The target is ER-bound oxygenase mpaB/mpaB'/Rubber oxygenase catalytic domain-containing protein, from an unclassified Mycobacterium.

Target sequence: MVMEADPPIAAPADGQARQRLQVARPGLRFSEVMTGMITMGITDPVKGYDNDAAIAMRLNATVTVPNVPGFIKDPMHKGQWHATGSIPVLGGDLTGVGDGDFGLFRRAIRDEKGVRELVYDTMFSVGDRKYRMRGRKYVEPSPPWRLWPATTTLYVQLFQASGGIGEPVAAGILRLSLRAFLRQMLTMEVLGEFGWLDKRMQKLAFYRFFITSLVNTYVKGRRW

Starting minibinder: MSKEDMERLENFSYKFLEEQKAKGIDDPDEVKALMAEAFRDFRKKNPTVDEKKGKLFIFFLLNN

The two are predicted to dock like this:
Amino acid sequence: MVMEADPPIAAPADGQARQRLQVARPGLRFSEVMTGMITMGITDPVKGYDNDAAIAMRLNATVTVPNVPGFIKDPMHKGQWHATGSIPVLGGDLTGVGDGDFGLFRRAIRDEKGVRELVYDTMFSVGDRKYRMRGRKYVEPSPPWRLWPATTTLYVQLFQASGGIGEPVAAGILRLSLRAFLRQMLTMEVLGEFGWLDKRMQKLAFYRFFITSLVNTYVKGRRW
Amino acid sequence: MSKEDMERLENFSYKFLEEQKAKGIDDPDEVKALMAEAFRDFRKKNPTVDEKKGKLFIFFLLNN
Repeated sequence: MVMEADPPIAAPADGQARQRLQVARPGLRFSEVMTGMITMGITDPVKGYDNDAAIAMRLNATVTVPNVPGFIKDPMHKGQWHATGSIPVLGGDLTGVGDGDFGLFRRAIRDEKGVRELVYDTMFSVGDRKYRMRGRKYVEPSPPWRLWPATTTLYVQLFQASGGIGEPVAAGILRLSLRAFLRQMLTMEVLGEFGWLDKRMQKLAFYRFFITSLVNTYVKGRRW
Repeated sequence: MSKEDMERLENFSYKFLEEQKAKGIDDPDEVKALMAEAFRDFRKKNPTVDEKKGKLFIFFLLNN
């Protein structure tokens, strides 16, 4: 059965956009719980994490990849994510404002050495105040034992949402523990109206993509 | 488990699932039982694939 979706587009004869009948495509959803330390008034995540005044923070990232085959083919590897968590340094619980931008193994704009980024950008609120989060994990060519830290360490900078571009108002580091990683694996869910078997195949395709991407980054200089 | 062994396990798993789909077998309990048998045969041909890690991978694949 074809799910209701955007119609497939044959090339329009006259610039008319024809949406082709959208073939139902599986999505994927999983959650990550990351915890760490953050400091107000610091702009560098490492300095914010190491500061004696750093305050604990917890972030739950619910990631959605709406179209796994398309996600794999698109170099941006673009998905969505929703933030929830606890951020006492800003006075309470944080909640994402709309969907944030999630990216997996994107090429770093300012680094030509094969570094890939995992991107966690969102607006969020604490009470009636709004902020912007810039989160990055960096995966670079390195010995195998560095793959776990690289994929589990989130460098975070927070900005006021109002008033345009400015310096970060806080910075720190969050990490994904082994227990949280196992929970992430158990919460991974294939979205869409697909048979049980097709859902397993889509999970395997994503796992394969993830592992292949890590190996390519680790082997240094291999292009995607 | 080596990179090559993991790739072999992933290829085996994908091919196995494709085969069951082609046969029209989509019952989770039946697929799980068939895969357990197929994995034992796979390991005979690929003895360097670690049994515990392979079973864990298959368990996460089929039960989530």

Every structure and outcome here is a computed prediction, with no binding measurements behind it.

## Round 1: E10L

What does E10L, in the binder's first helix, do to the starting design?

Result: Predicted affinity increases greatly. The start has no reliably modelled placement on the target, whereas L10 now rests against target R208 and I211. This spot probably suits a nonpolar side chain, which can lie beside isoleucine and the hydrocarbon stem of arginine. The E10L design becomes the reference, on which substitutions are made and judged.

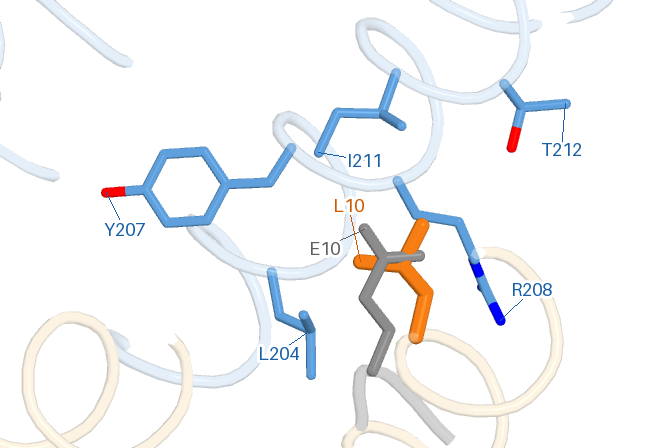
E10L is shown with the old side chain gray, the new one orange, and target L204, Y207, R208, I211 and T212 blue. In every panel, a dashed line is a polar contact in that particular model; the text goes by what most predictions agree on, which may be fewer bonds.

## Round 2: S2I

Does S2I, in the binder's opening loop, make a difference?

Result: Predicted affinity stays about level. Neither serine nor isoleucine keeps a lasting hold on the target, and the reference retains S2.

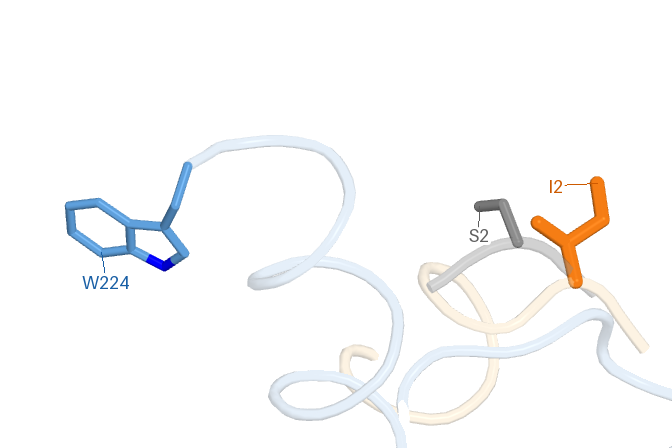
S2I is shown with target W224.

## Round 3: N11Q

What follows when N11Q lengthens an amide side chain in the first helix?

Result: The variant is predicted to bind worse. Binder N11 hydrogen bonds to target R208, which Q11 only grazes. The longer amide may fit less well, though the lost bond need not be the whole cause. N11 stays.

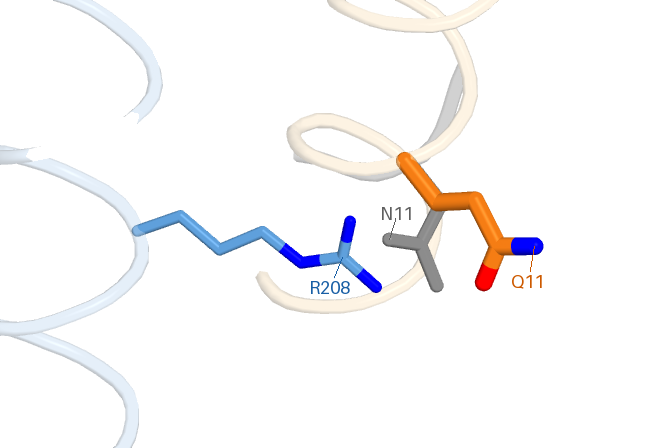
N11Q appears beside target R208.

## Round 4: L61R

How does the binder fare with L61R in its third helix?

Result: There is a large predicted loss. Both residues contact target L204 and hydrogen bond through their backbone to target R200. Elsewhere, binder F60 loses target M185 and Y207, and binder L17 replaces Y14 against L204. A positive charge probably unsettles this largely hydrophobic patch, so L61 remains.

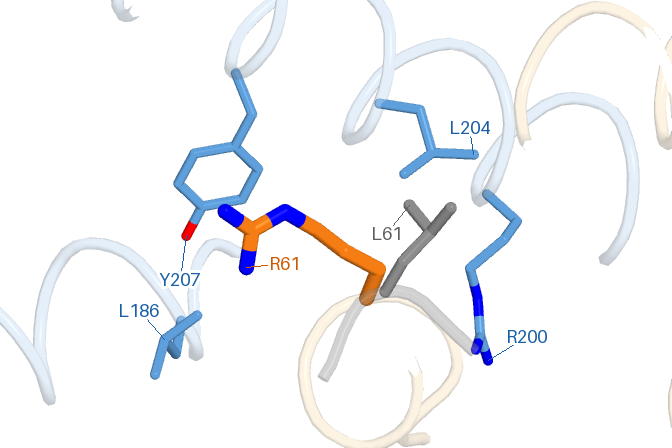
L61R is drawn with target L186, R200, L204 and Y207.

## Round 5: L10T

What happens when L10T puts a small, polar residue in the first helix?

Result: Predicted affinity decreases. T10 still meets target R208 but no longer reaches I211. Binder N11 also loses its bond to R208, and binder F60 leaves target Y207. Threonine's hydroxyl or its low preference for helices may be responsible. The reference keeps L10.

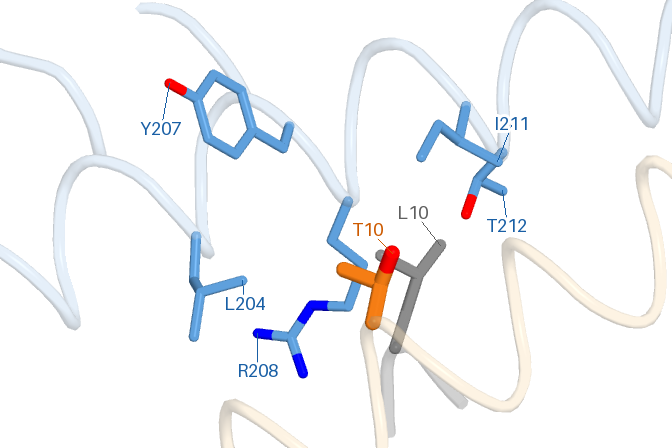
L10T appears among target L204, Y207, R208 and I211.

## Round 6: K21N

What is the effect of K21N, farther along the first helix?

Result: It is predicted to weaken binding. Binder K21 lies against target L197 and forms a salt bridge with D198. N21 touches target L197 and M201, but a short, neutral amide cannot replace the charge pair, which likely explains the loss. K21 is retained.

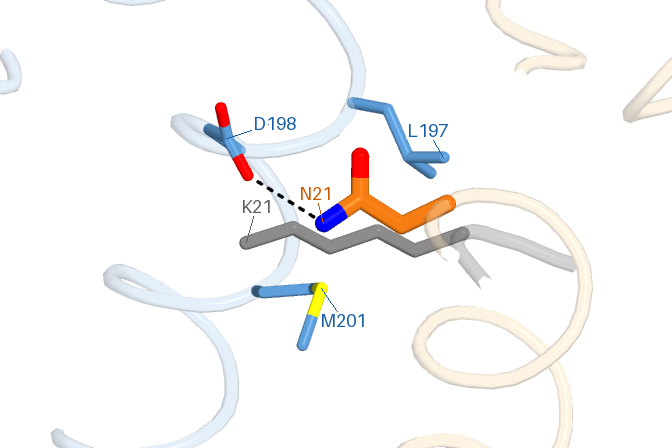
K21N is shown with target L197, D198 and M201.

## Round 7: P28F

How does the design respond to P28F in the second helix?

Result: Predicted binding is essentially unchanged. Proline and phenylalanine both rest on target W196. The backbone of binder D26 gains a hydrogen bond to W196, while binder K21 loses contact with target L197. The larger ring brings no evident net benefit, and P28 stays.

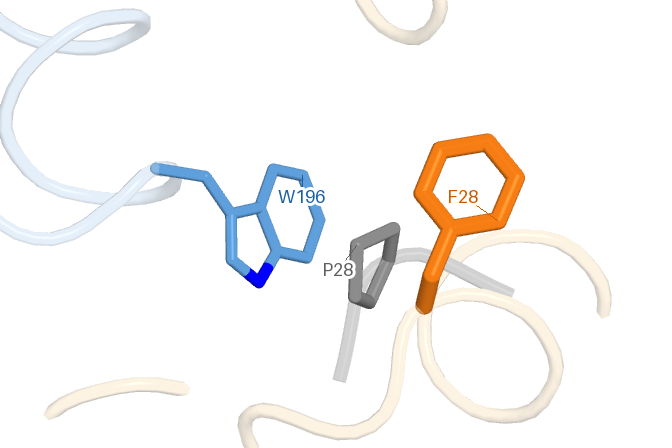
P28F appears next to target W196.

## Round 8: L17I

Does it matter when L17I moves a side-chain branch in the first helix?

Result: The variant is predicted to bind about equally well. Either isomer contacts target L197, R200 and M201, suggesting that both supply suitable hydrophobic bulk, despite some shifted contacts elsewhere. The reference keeps L17.

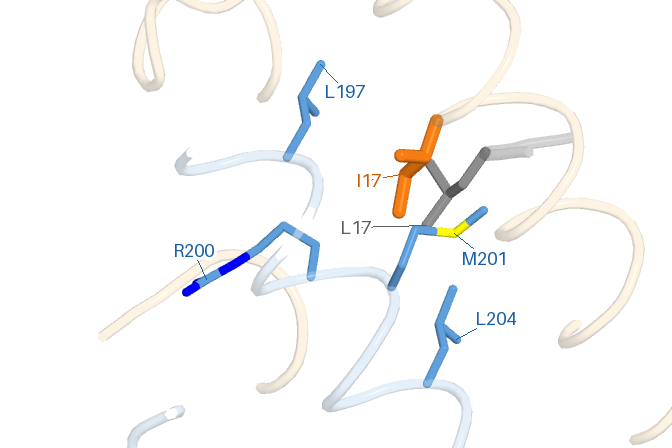
L17I is drawn among target L197, R200, M201 and L204.

## Round 9: L10A

What comes of L10A, which trims this first-helix side chain to a methyl group?

Result: Predicted affinity hardly moves. A10 keeps target R208 and gives up I211, while binder K3 shifts from target V215 to L147 and Y218, and binder E7 picks up V215. Reaching I211 from position 10 thus seems dispensable when the residue is nonpolar and suits a helix. L10 stays.

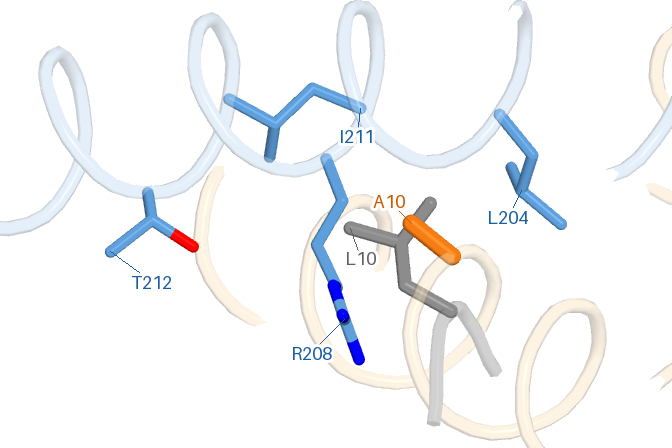
L10A is shown with target L204, R208, I211 and T212.

## Round 10: L10H

How does L10H, with an imidazole ring at the same site, compare?

Result: Predicted affinity decreases sharply. H10 loses target I211, although it touches L204 and R208 and hydrogen bonds to R208 and the L204 backbone. Binder E7 even gains a salt bridge with R208. These bonds may not repay the cost of taking a polar ring out of water. L10 is kept.

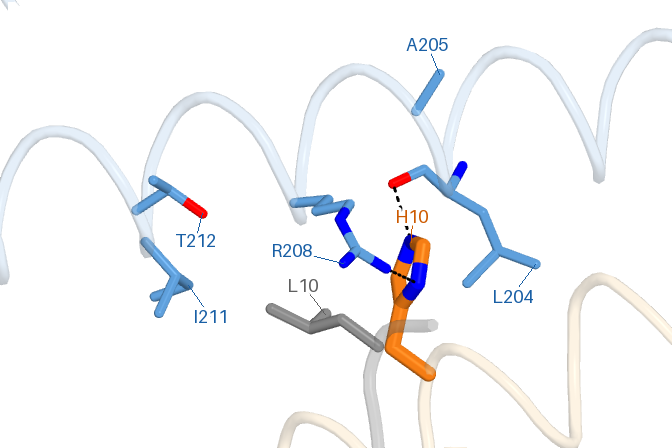
L10H appears with target L204, A205, R208 and I211.

## Round 11: L10Q

What does a flexible amide do there, in L10Q?

Result: This design is predicted to bind far worse. Q10 contacts only target R208, while binder M6 loses target I211 and binder S13 loses target L204. Since alanine is tolerated, polarity seems a better explanation than lost bulk. The reference still carries L10.

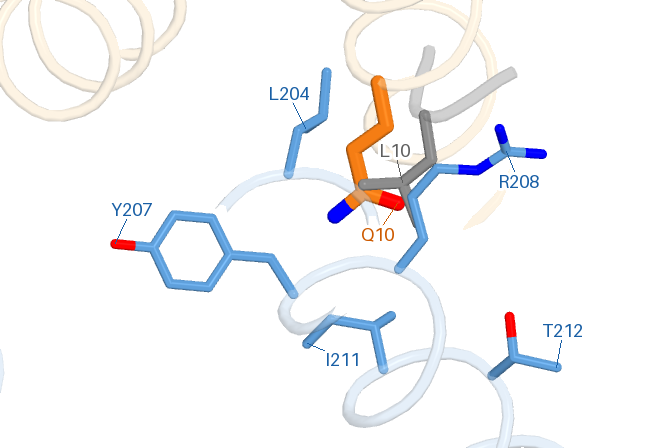
L10Q is drawn beside target L204, Y207, R208 and I211.

## Round 12: E18K

What happens when E18K reverses a charge in the first helix?

Result: The substitution brings a predicted loss. Both side chains lean on target M201, and target Y207 trades binder F60 for L10, so the contacts offer no clear cause. Added positive charge may be unwelcome near this arginine- and lysine-bearing target helix. E18 remains.

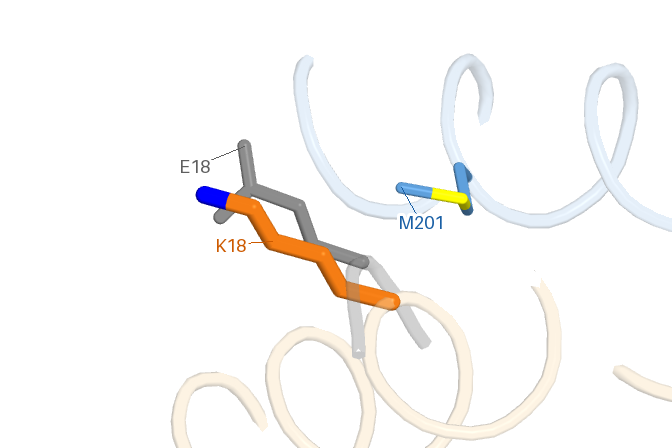
E18K is shown next to target M201.

## Round 13: L61M

How does L61M, in the third helix, affect the design?

Result: There is no clear predicted gain or loss. M61 preserves the backbone bond to target R200 and the contact with L204, and adds K203 and Y207, while binder F60 loses Y207. Unlike arginine, methionine keeps the site hydrophobic, which may be what counts. L61 stays.

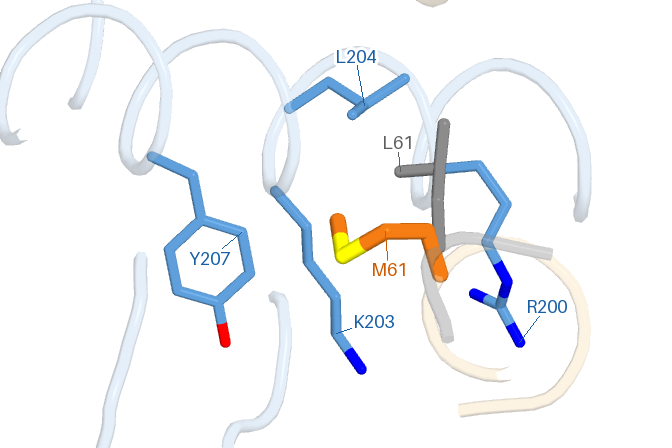
L61M appears among target R200, K203, L204 and Y207.

## Round 14: Y14E

What follows when Y14E exchanges an aromatic ring for an acid in the first helix?

Result: It is predicted to strengthen binding greatly. Binder Y14 lies against target M201 and L204, whereas E14 forms a salt bridge with target R208. The backbone of binder L10 also gains a hydrogen bond to R208. In the third helix, F57 takes over target Y207 from F60, which now reaches target L182. The charge pair plausibly outweighs the lost hydrophobic contacts. Y14E joins E10L in the reference.

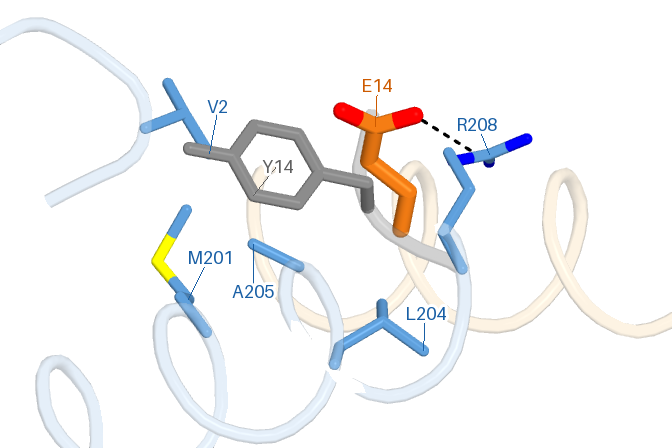
Y14E is drawn with target M201, L204, A205 and R208.

## Round 15: L62R

What does L62R do near the end of the third helix?

Result: Predicted affinity is much the same. Binder L62 nestles against target W196 and R200, while R62 instead makes a backbone hydrogen bond to R200. Binder K32 picks up W196, perhaps compensating. L62 is retained.

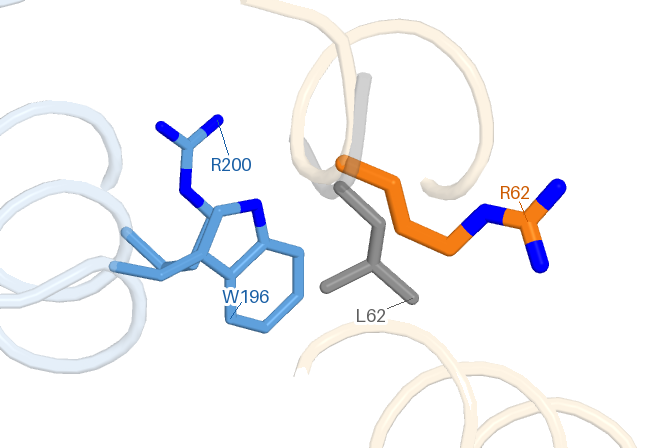
L62R appears beside target W196 and R200.

## Round 16: K53L

Does K53L, earlier in the third helix, change anything?

Result: Predicted affinity increases. Neither residue makes persistent contact with the target, so the contacts do not explain the gain. Leucine might steady the binder's own helix. K53L enters the reference.

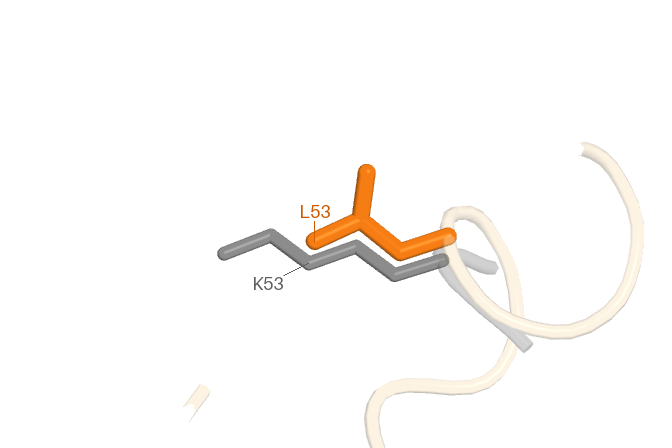
K53L is shown with no target residue near enough to draw.

## Round 17: N11E

How does the first helix take N11E, which replaces an amide with an acid?

Result: Predicted binding holds about steady. Binder N11 hydrogen bonds to target R208, but E11 only brushes it, and the backbone bond from binder L10 to R208 disappears too. The N11 bond therefore looks dispensable here, possibly because binder E14, absent when N11Q is tried, now engages R208. N11 stays.

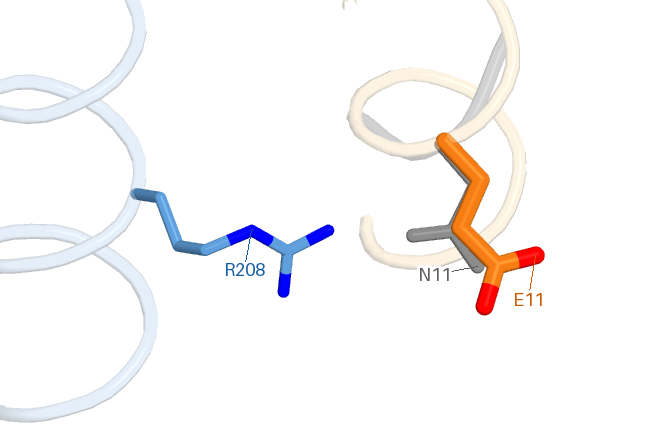
N11E is drawn next to target R208.

## The final design

The best design carries E10L+Y14E+K53L. It has a confidently modelled interface and is predicted to bind far better than the start.

Final sequence: MSKEDMERLLNFSEKFLEEQKAKGIDDPDEVKALMAEAFRDFRKKNPTVDEKLGKLFIFFLLNN

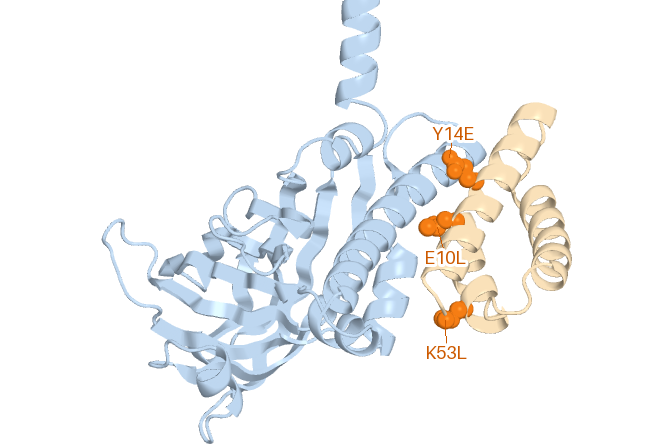
The final complex shows the target in pale blue and the binder in pale orange, with side chains that differ from the start as orange spheres.

## What this target wants

The predictions favor a hydrophobic face flanked by matched charges. In the binder's first helix, position 10 does best with nonpolar leucine or alanine beside target R208. Position 14 favors glutamate, pairing with R208, and position 21 favors lysine, pairing with target D198. Between them, leucine or isoleucine at 17 covers target R200 and M201.

In the third helix, binder F57, F59, F60 and L61 cover target L182, M185, L186, L204 and Y207, although the phenylalanines are untested by substitution. Position 61 accepts leucine or methionine. Positions 28 and 62, near target W196, tolerate the alternatives tried, and leucine is favored over lysine at 53, away from the interface.

On the binder, the predictions disfavor polar or charged residues at 10, arginine at 61, lysine at 18, asparagine at 21 and, at least alongside Y14, glutamine at 11. They reward chemistry that suits each site more consistently than they reward extra contacts.